# Reading the interface between a minibinder and a helix-turn-helix domain

The starting design is a 67-residue minibinder that rests its first and third helices against a helix-turn-helix domain protein.

Target sequence: MPTPKKRRQPPIQTLPDWVLGRSDLTYSSRILLYFVLYNVNLRRRVTLTRLQDASGLAYETLRRALKALKLAGIINQELLGKTRYDGYAYVLNTECLKELGAPHVDSFFRGYKNV

Starting binder: SPERAELRRALRALKRGFGPPFPSVGRGTDRILRQLRRGASVAEIKAQLEPLLPEVPRLIEEAARRQ

This is the structural model for those sequences.
């Protein structure tokens, strides 16, 4: 009986690749997540205004896409200051992403900076 | 067509936000948007969009390493 001659590691799935495989999300939602990842990777807070300016999406479309990402456990909201009047930032929901099996969540946050 | 409208919104967002920092994404999205306007099917547009999408996170990571 032939034994496997090649032991292939599965392709390394990155967090962005894992997100692309989420066919339950619209393309707008998946691209919106790229804006979140882009800004998080640059250590910048991701506000609704920044997402709207970057994407050009209508407010209602943006709101629905962000709600879908929150319900899917991919992003969360954090207060920028002490009250809601100081605004919110959108962040990756790292704990939920890990529970969902998303790979390398800490590495994408540059591993060395998770707090 | 709701699917076409969604694809158009996605492509416009991709071009607006990632076209300027990444000219190859800008060119790719412009090419796809032209085909959409000419009546290409949803399936054809998805087939062209799918190979473009993985390029965005790779470019983001590359730019982050260069500072």
């Amino acid at each position: 009986m032939p034994t496997p001659k090649k032991r292939r590691q599965p392709p390394i799935q990155t967090l962005p690749d894992w997100v692309l495989g989420r066919s339950d999300l619209t393309y707008s939602s998946r691209i919106l997540l790229y804006f979140v990842l882009y800004n998080v990777n640059l250590r910048r807070r991701v506000t609704l205004t920044r997402l709207q300016d970057a994407s050009g999406l209508a407010y209602e479309t943006l709101r629905r896409a962000l709600k879908a990402l929150k319900l899917a456990g991919i992003i969360n909201q954090e207060l920028l200051g002490k009250t809601r009047y100081d605004g919110y930032a959108y962040v990756l929901n790292t704990e939920c992403l890990k529970e969902l099996g998303a790979p390398h969540v800490d590495s994408f946050f540059r591993g060395y900076k998770n707090v | 067509s709701p699917e076409r409208a969604e694809l158009r919104r996605a492509l416009r967002a991709l071009k607006r936000g990632f076209g300027p920092p990444f000219p190859s994404v800008g060119r790719g999205t412009d090419r796809i948007l032209r085909q959409l306007r000419r009546g290409a099917s949803v399936a054809e547009i998805k087939a062209q969009l799918e190979p473009l999408l993985p390029e965005v996170p790779r470019l983001i990571e590359e730019a982050a390493r260069r500072q």

Binder helix 1 runs from the target's Y27 and S28 past I31 to F35, also reaching the target's D53 to L57 stretch. Helix 3 passes from the target's Y27 across L20, P16 and Y34 to Y38 and N41.

All structures here, and all verdicts on whether binding rises, falls or holds, come from computation rather than measurement. Each mutant is compared with its parent, the best design so far.

## The two contact helices

Does E6R/F18W/E50M reduce the binder's predicted affinity? Yes, greatly, and no reliable pose emerges. In the parent, binder E6 hydrogen-bonds to the target's Y27 and S28, F18 rests against target Y34, F35 and Y38, and E50 hydrogen-bonds to target Y27. Charge reversal, a larger ring or the loss of a polar partner could each be responsible.

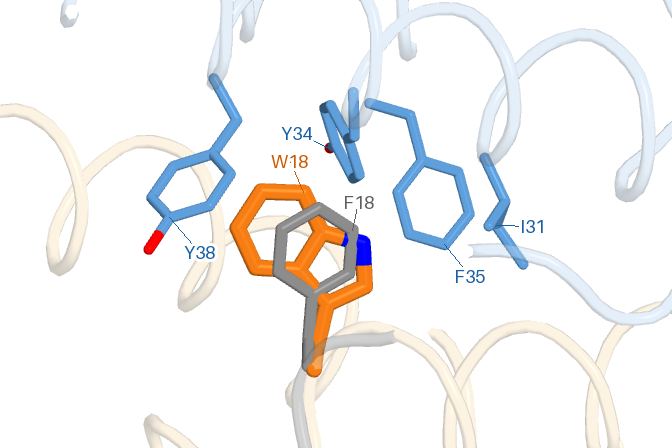
F18W laid onto the parent's pose near target I31, Y34, F35 and Y38, with the old side chain gray, the new one orange and target residues blue. Throughout, dashed lines are the polar contacts of just the one model drawn; the text follows the consensus of the predictions, so the two can differ.

What is P54K predicted to do to binding? It leaves binding about unchanged. Lysine in helix 3 leans on the target's L20 as proline did, probably through its hydrocarbon stem, and binder L53 adds packing against target Y34. The starting design remains the parent.

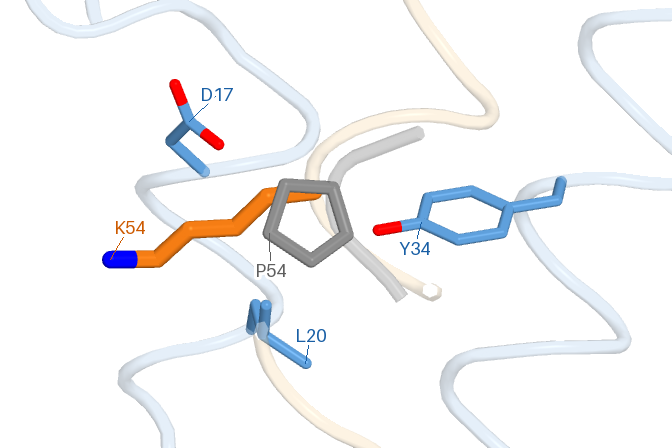
P54K beside target D17, L20 and Y34.

Is G17M/K46P/P57S predicted to bind better than the parent, worse or the same? About the same, so it is set aside. Binder M17 trades glycine's backbone hydrogen bond to target A54 for packing against I31, F35, A54 and S55, while binder S57 trades target Y34 for a hydrogen bond to D17. Binder P46 nearly lets go of target Y27, and L53 loses its contact with target I31 and its hydrogen bond to Y34. Gains and losses may cancel.

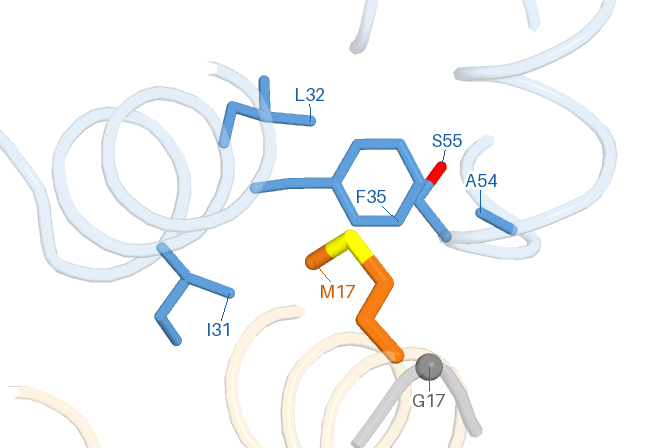
G17M among target I31, L32, F35, A54 and S55.

How would E6N/A64S change modelled engagement with the target? It weakens engagement sharply. Binder N6, shorter than glutamate and uncharged, only grazes the target's S28, and the hydrogen bonds there disappear. Binder S64 sits closer against target N41 than alanine did. The lost bonds are the likelier cause, though neither swap is isolated.

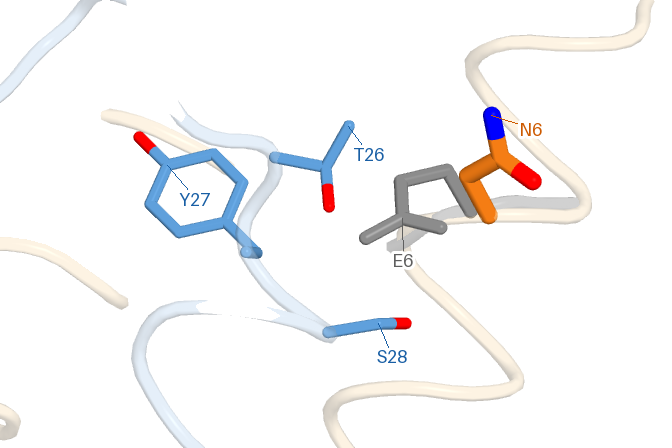
E6N near target T26, Y27 and S28.

Can E6K/L49F/E61P be regarded as beneficial for predicted binding? No, it is strongly detrimental. Binder K6 cannot accept hydrogen bonds as glutamate does and finds no lasting partner. Binder F49 keeps leucine's contact with target Y27, while position 61 stays marginal, although proline may strain helix 3. Position 6 again draws suspicion.

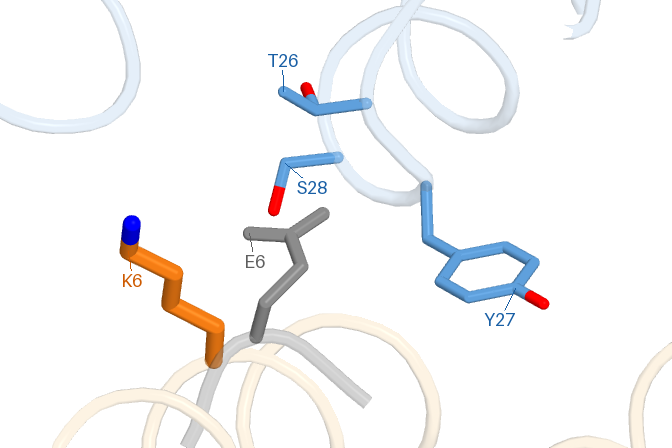
E6K near target T26, Y27 and S28.

## The surface around the target's P16 and Y38

Say we engineer P21I/P57A into the binder: is the prediction a gain, a loss or no real change? A gain, and this mutant becomes the parent. Binder I21, in helix 1, settles against the target's Y38, which proline only brushed. Binder A57 keeps target P16 but gives up Y34, which binder I60 now contacts, and binder A64 meets target N41. Better coverage of the tyrosine or more regular helices without these prolines could explain the result.

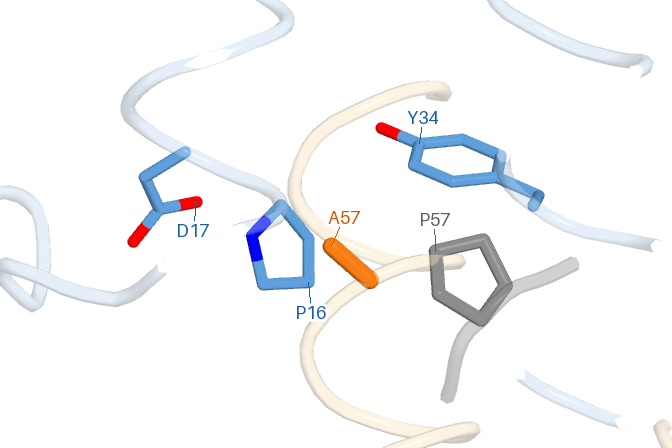
P57A beside target P16, D17 and Y34.

Does L14Y/I21E/E61D reduce predicted affinity? Yes, by a wide margin. Binder Y14 keeps target I31 and adds Y34, E21 replaces nonpolar packing on target Y38 with a hydrogen bond, and the shorter D61 loses target P16 and the hydrogen bond to T14 that E61 makes in this parent. Crowding at position 14 or a charge against the tyrosine may cost more than the new contacts return.

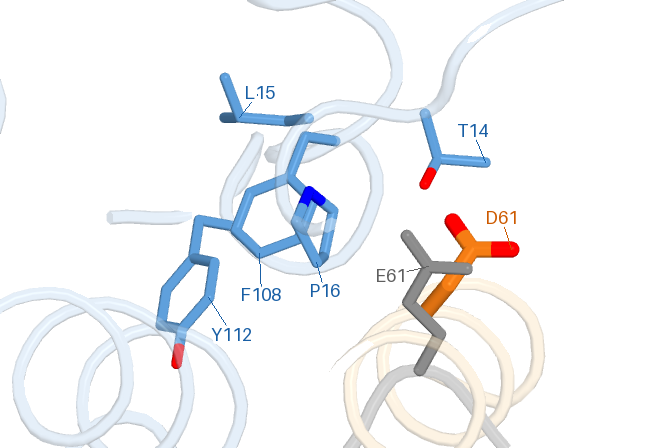
E61D near target T14, P16, F108 and Y112.

What does E61V do to predicted binding? Very little, and the parent stays. Binder V61 gives up the hydrogen bond to the target's T14, still lies against T14 and P16, and reaches Y112. Added nonpolar contact seems roughly to pay for the lost polar one.

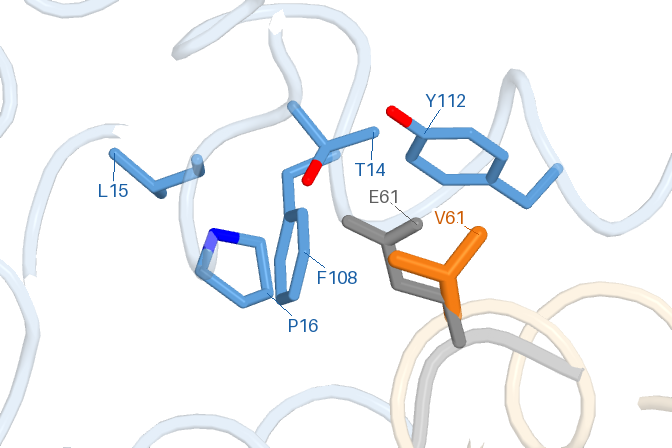
E61V near target T14, P16, F108 and Y112.

Does I60V come out better, worse or the same for predicted binding? About the same, so isoleucine stays. The smaller valine in helix 3 keeps the target's Y38 and exchanges Y34 for P16 and L37, while binder F22 and A63 also meet Y38. This patch appears to accommodate either branched side chain.

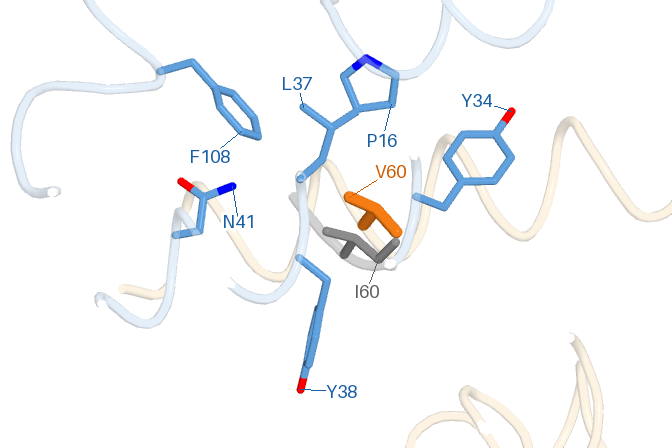
I60V among target P16, Y34, L37, Y38 and N41.

## The surface around the target's Y27

How would A10R/F18V change modelled engagement? It weakens engagement severely, leaving no trustworthy pose. Binder A10 lies against the target's Y27, where arginine may not fit, and valine probably cannot span target Y34, F35 and Y38 as F18 does. Either swap could be to blame.

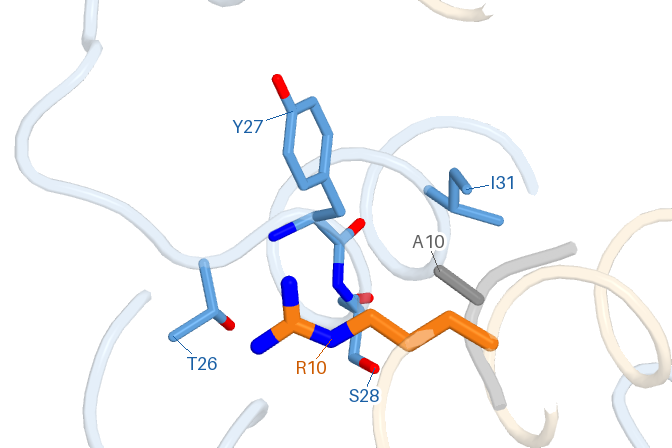
A10R laid onto the parent's pose near target T26, Y27, S28 and I31.

Can E50Q be regarded as beneficial for predicted binding? No, it is inconsequential and is not kept. In this parent, binder E50 lies against the target's Y27, hydrogen-bonds to it and forms a salt bridge with R30. Glutamine holds none of these steadily. Perhaps water competes well enough for these polar groups that their pairing is worth little.

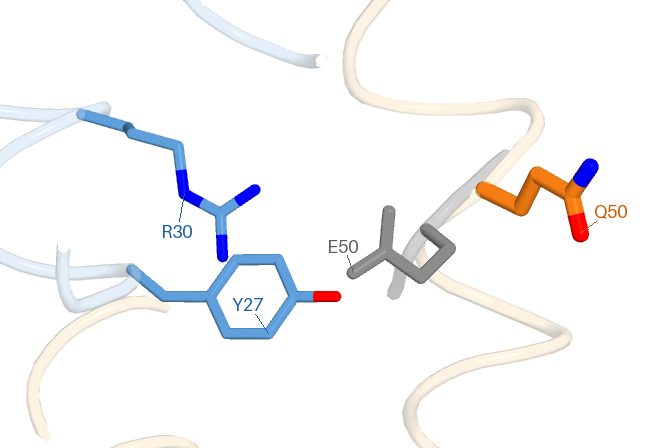
E50Q near target Y27 and R30.

Say we introduce E6W alone: a predicted gain, a loss or no real change? A large loss, with no dependable pose. Tryptophan is bulky and cannot reproduce the hydrogen bonds from binder E6 to the target's Y27 and S28 backbone and to S28 itself. These residues lie near the start of a target helix, where free backbone NH groups typically welcome a carboxylate. That would fit the poor showing of the arginine, asparagine and lysine mutants too.

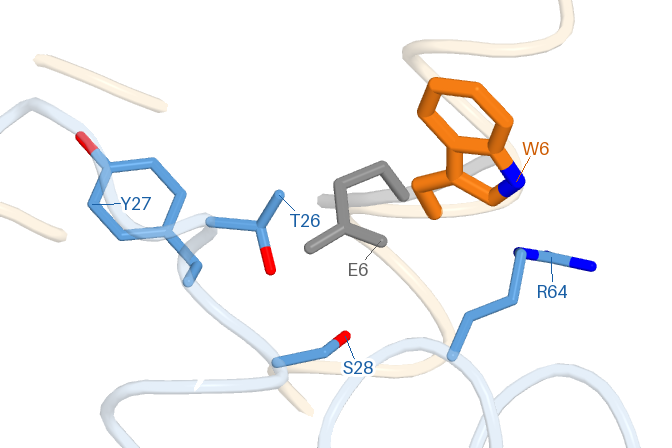
E6W near target T26, Y27, S28 and R64.

## The patch between the target's F35 and A54

Does G17M on its own reduce predicted affinity? No, it raises it, and this mutant becomes the parent. Methionine gives up glycine's backbone hydrogen bond to the target's A54 but reaches L32, F35, A54 and S55, apparently filling a nonpolar hollow. Binder R16 now hydrogen-bonds to the target's A54 backbone, R9 meets target L57, and F22 meets target Y38. The same swap brought no net gain with K46P/P57S, so those companions or the earlier parent may have masked its value.

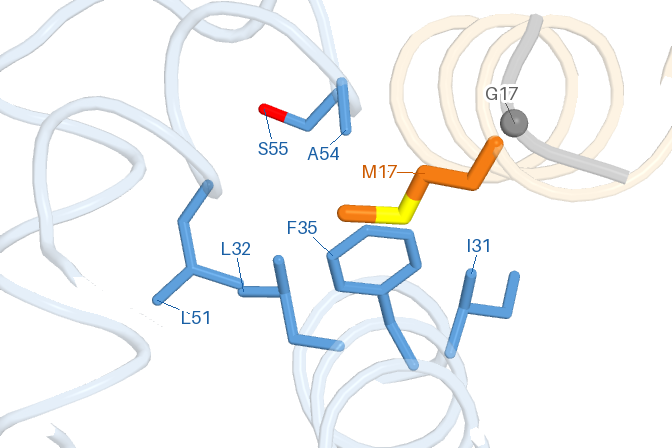
G17M among target L32, F35, L51, A54 and S55.

What is M17G/A57P expected to do to binding? It impairs binding. Binder G17 only skims the target's F35 and A54, and the contacts just gained by binder R9, R16 and F22 vanish. Binder P57 touches target P16 and Y34, as alanine does in this parent. Emptying the hollow is the likelier cause, though the proline may contribute.

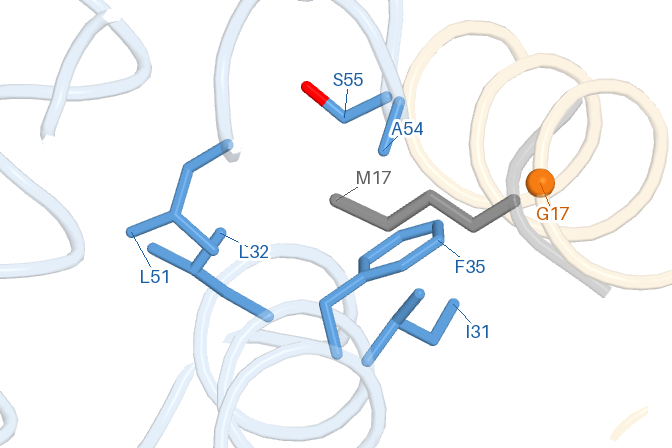
M17G among target L32, F35, L51, A54 and S55.

## The edges and center of the interface

Is R66A better, worse or the same for predicted binding? About the same, and it is not carried forward. At this end of binder helix 3, neither arginine nor alanine stays in touch with the target, so little appears to be at stake.

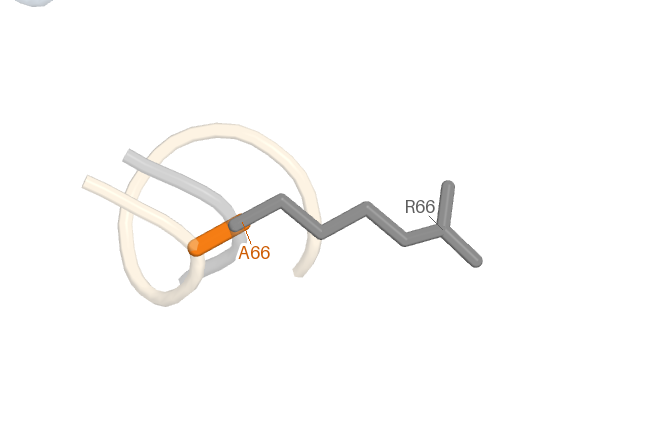
R66A, with no target residue close enough to be drawn.

How would L7V/F22V/E61V change modelled engagement? It strengthens engagement, and this mutant becomes the parent. Binder V7 keeps target Y27, V22 in the loop releases target Y38, and V61 adds target P16 and Y112 to its contact with T14. Binder L59 now meets target Y38, and I60 gains target L37 and F108. Helix 3 may be seating more fully, but E61V alone was neutral in an earlier parent, and no single swap can take the credit.

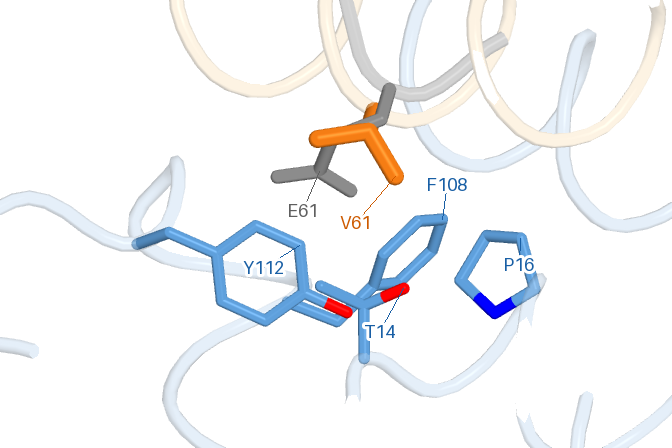
E61V among target T14, P16, F108 and Y112.

Can L14I/M17I be regarded as beneficial for predicted binding? No, it is highly detrimental, and the parent stands. Binder I14 still touches target I31, but I17 no longer reaches target L32. Binder A13, F18 and A57 lose target L57, F35 and Y34, respectively, while binder L53 picks up target L20. Isoleucine branches close to the backbone, so at either position it may nudge helix 1 out of place.

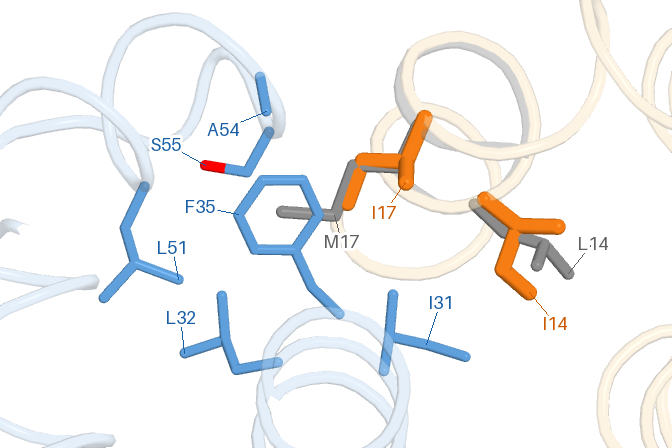
L14I/M17I near target I31, L32, F35, A54 and S55.

## What this target wants

The best design carries L7V/G17M/P21I/F22V/P57A/E61V. It is predicted to bind far better than the starting design, and its interface is modelled with confidence.

Final binder: SPERAEVRRALRALKRMFGPIVPSVGRGTDRILRQLRRGASVAEIKAQLEPLLPEVARLIVEAARRQ

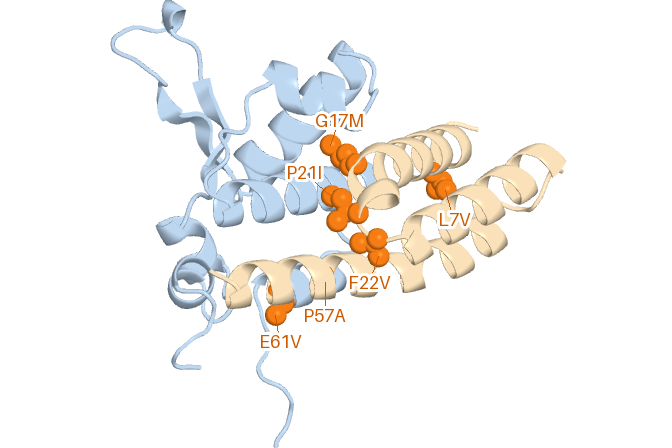
The whole final complex, with the target pale blue, the binder pale orange and side chains that differ from the start as orange spheres.

The predictions favor glutamate at binder position 6, hydrogen-bonded to the target's Y27 and S28, and a long, flexible methionine at 17, reaching target L32 and F35. Single swaps support both choices. Combined swaps suggest keeping the binder's small A10 against target Y27, L14 against target I31, aromatic F18 across target Y34, F35 and Y38, and nonpolar I21 on target Y38.

On helix 3, they favor modest nonpolar side chains, with binder A57, I60 and V61 covering the target's P16, Y34, Y38, F108 and Y112. There is latitude at binder positions 50, 54, 60, 61 and 66, where the conservative or peripheral single swaps tried change little.

Above all, the predictions argue against replacing binder E6 or returning position 17 to glycine. They also caution, from combined swaps only, against bulk at 10, resizing F18, charge at 21, tyrosine at 14, and isoleucine at 14 and 17. Side-chain shape appears to matter even when the replacement is just as hydrophobic.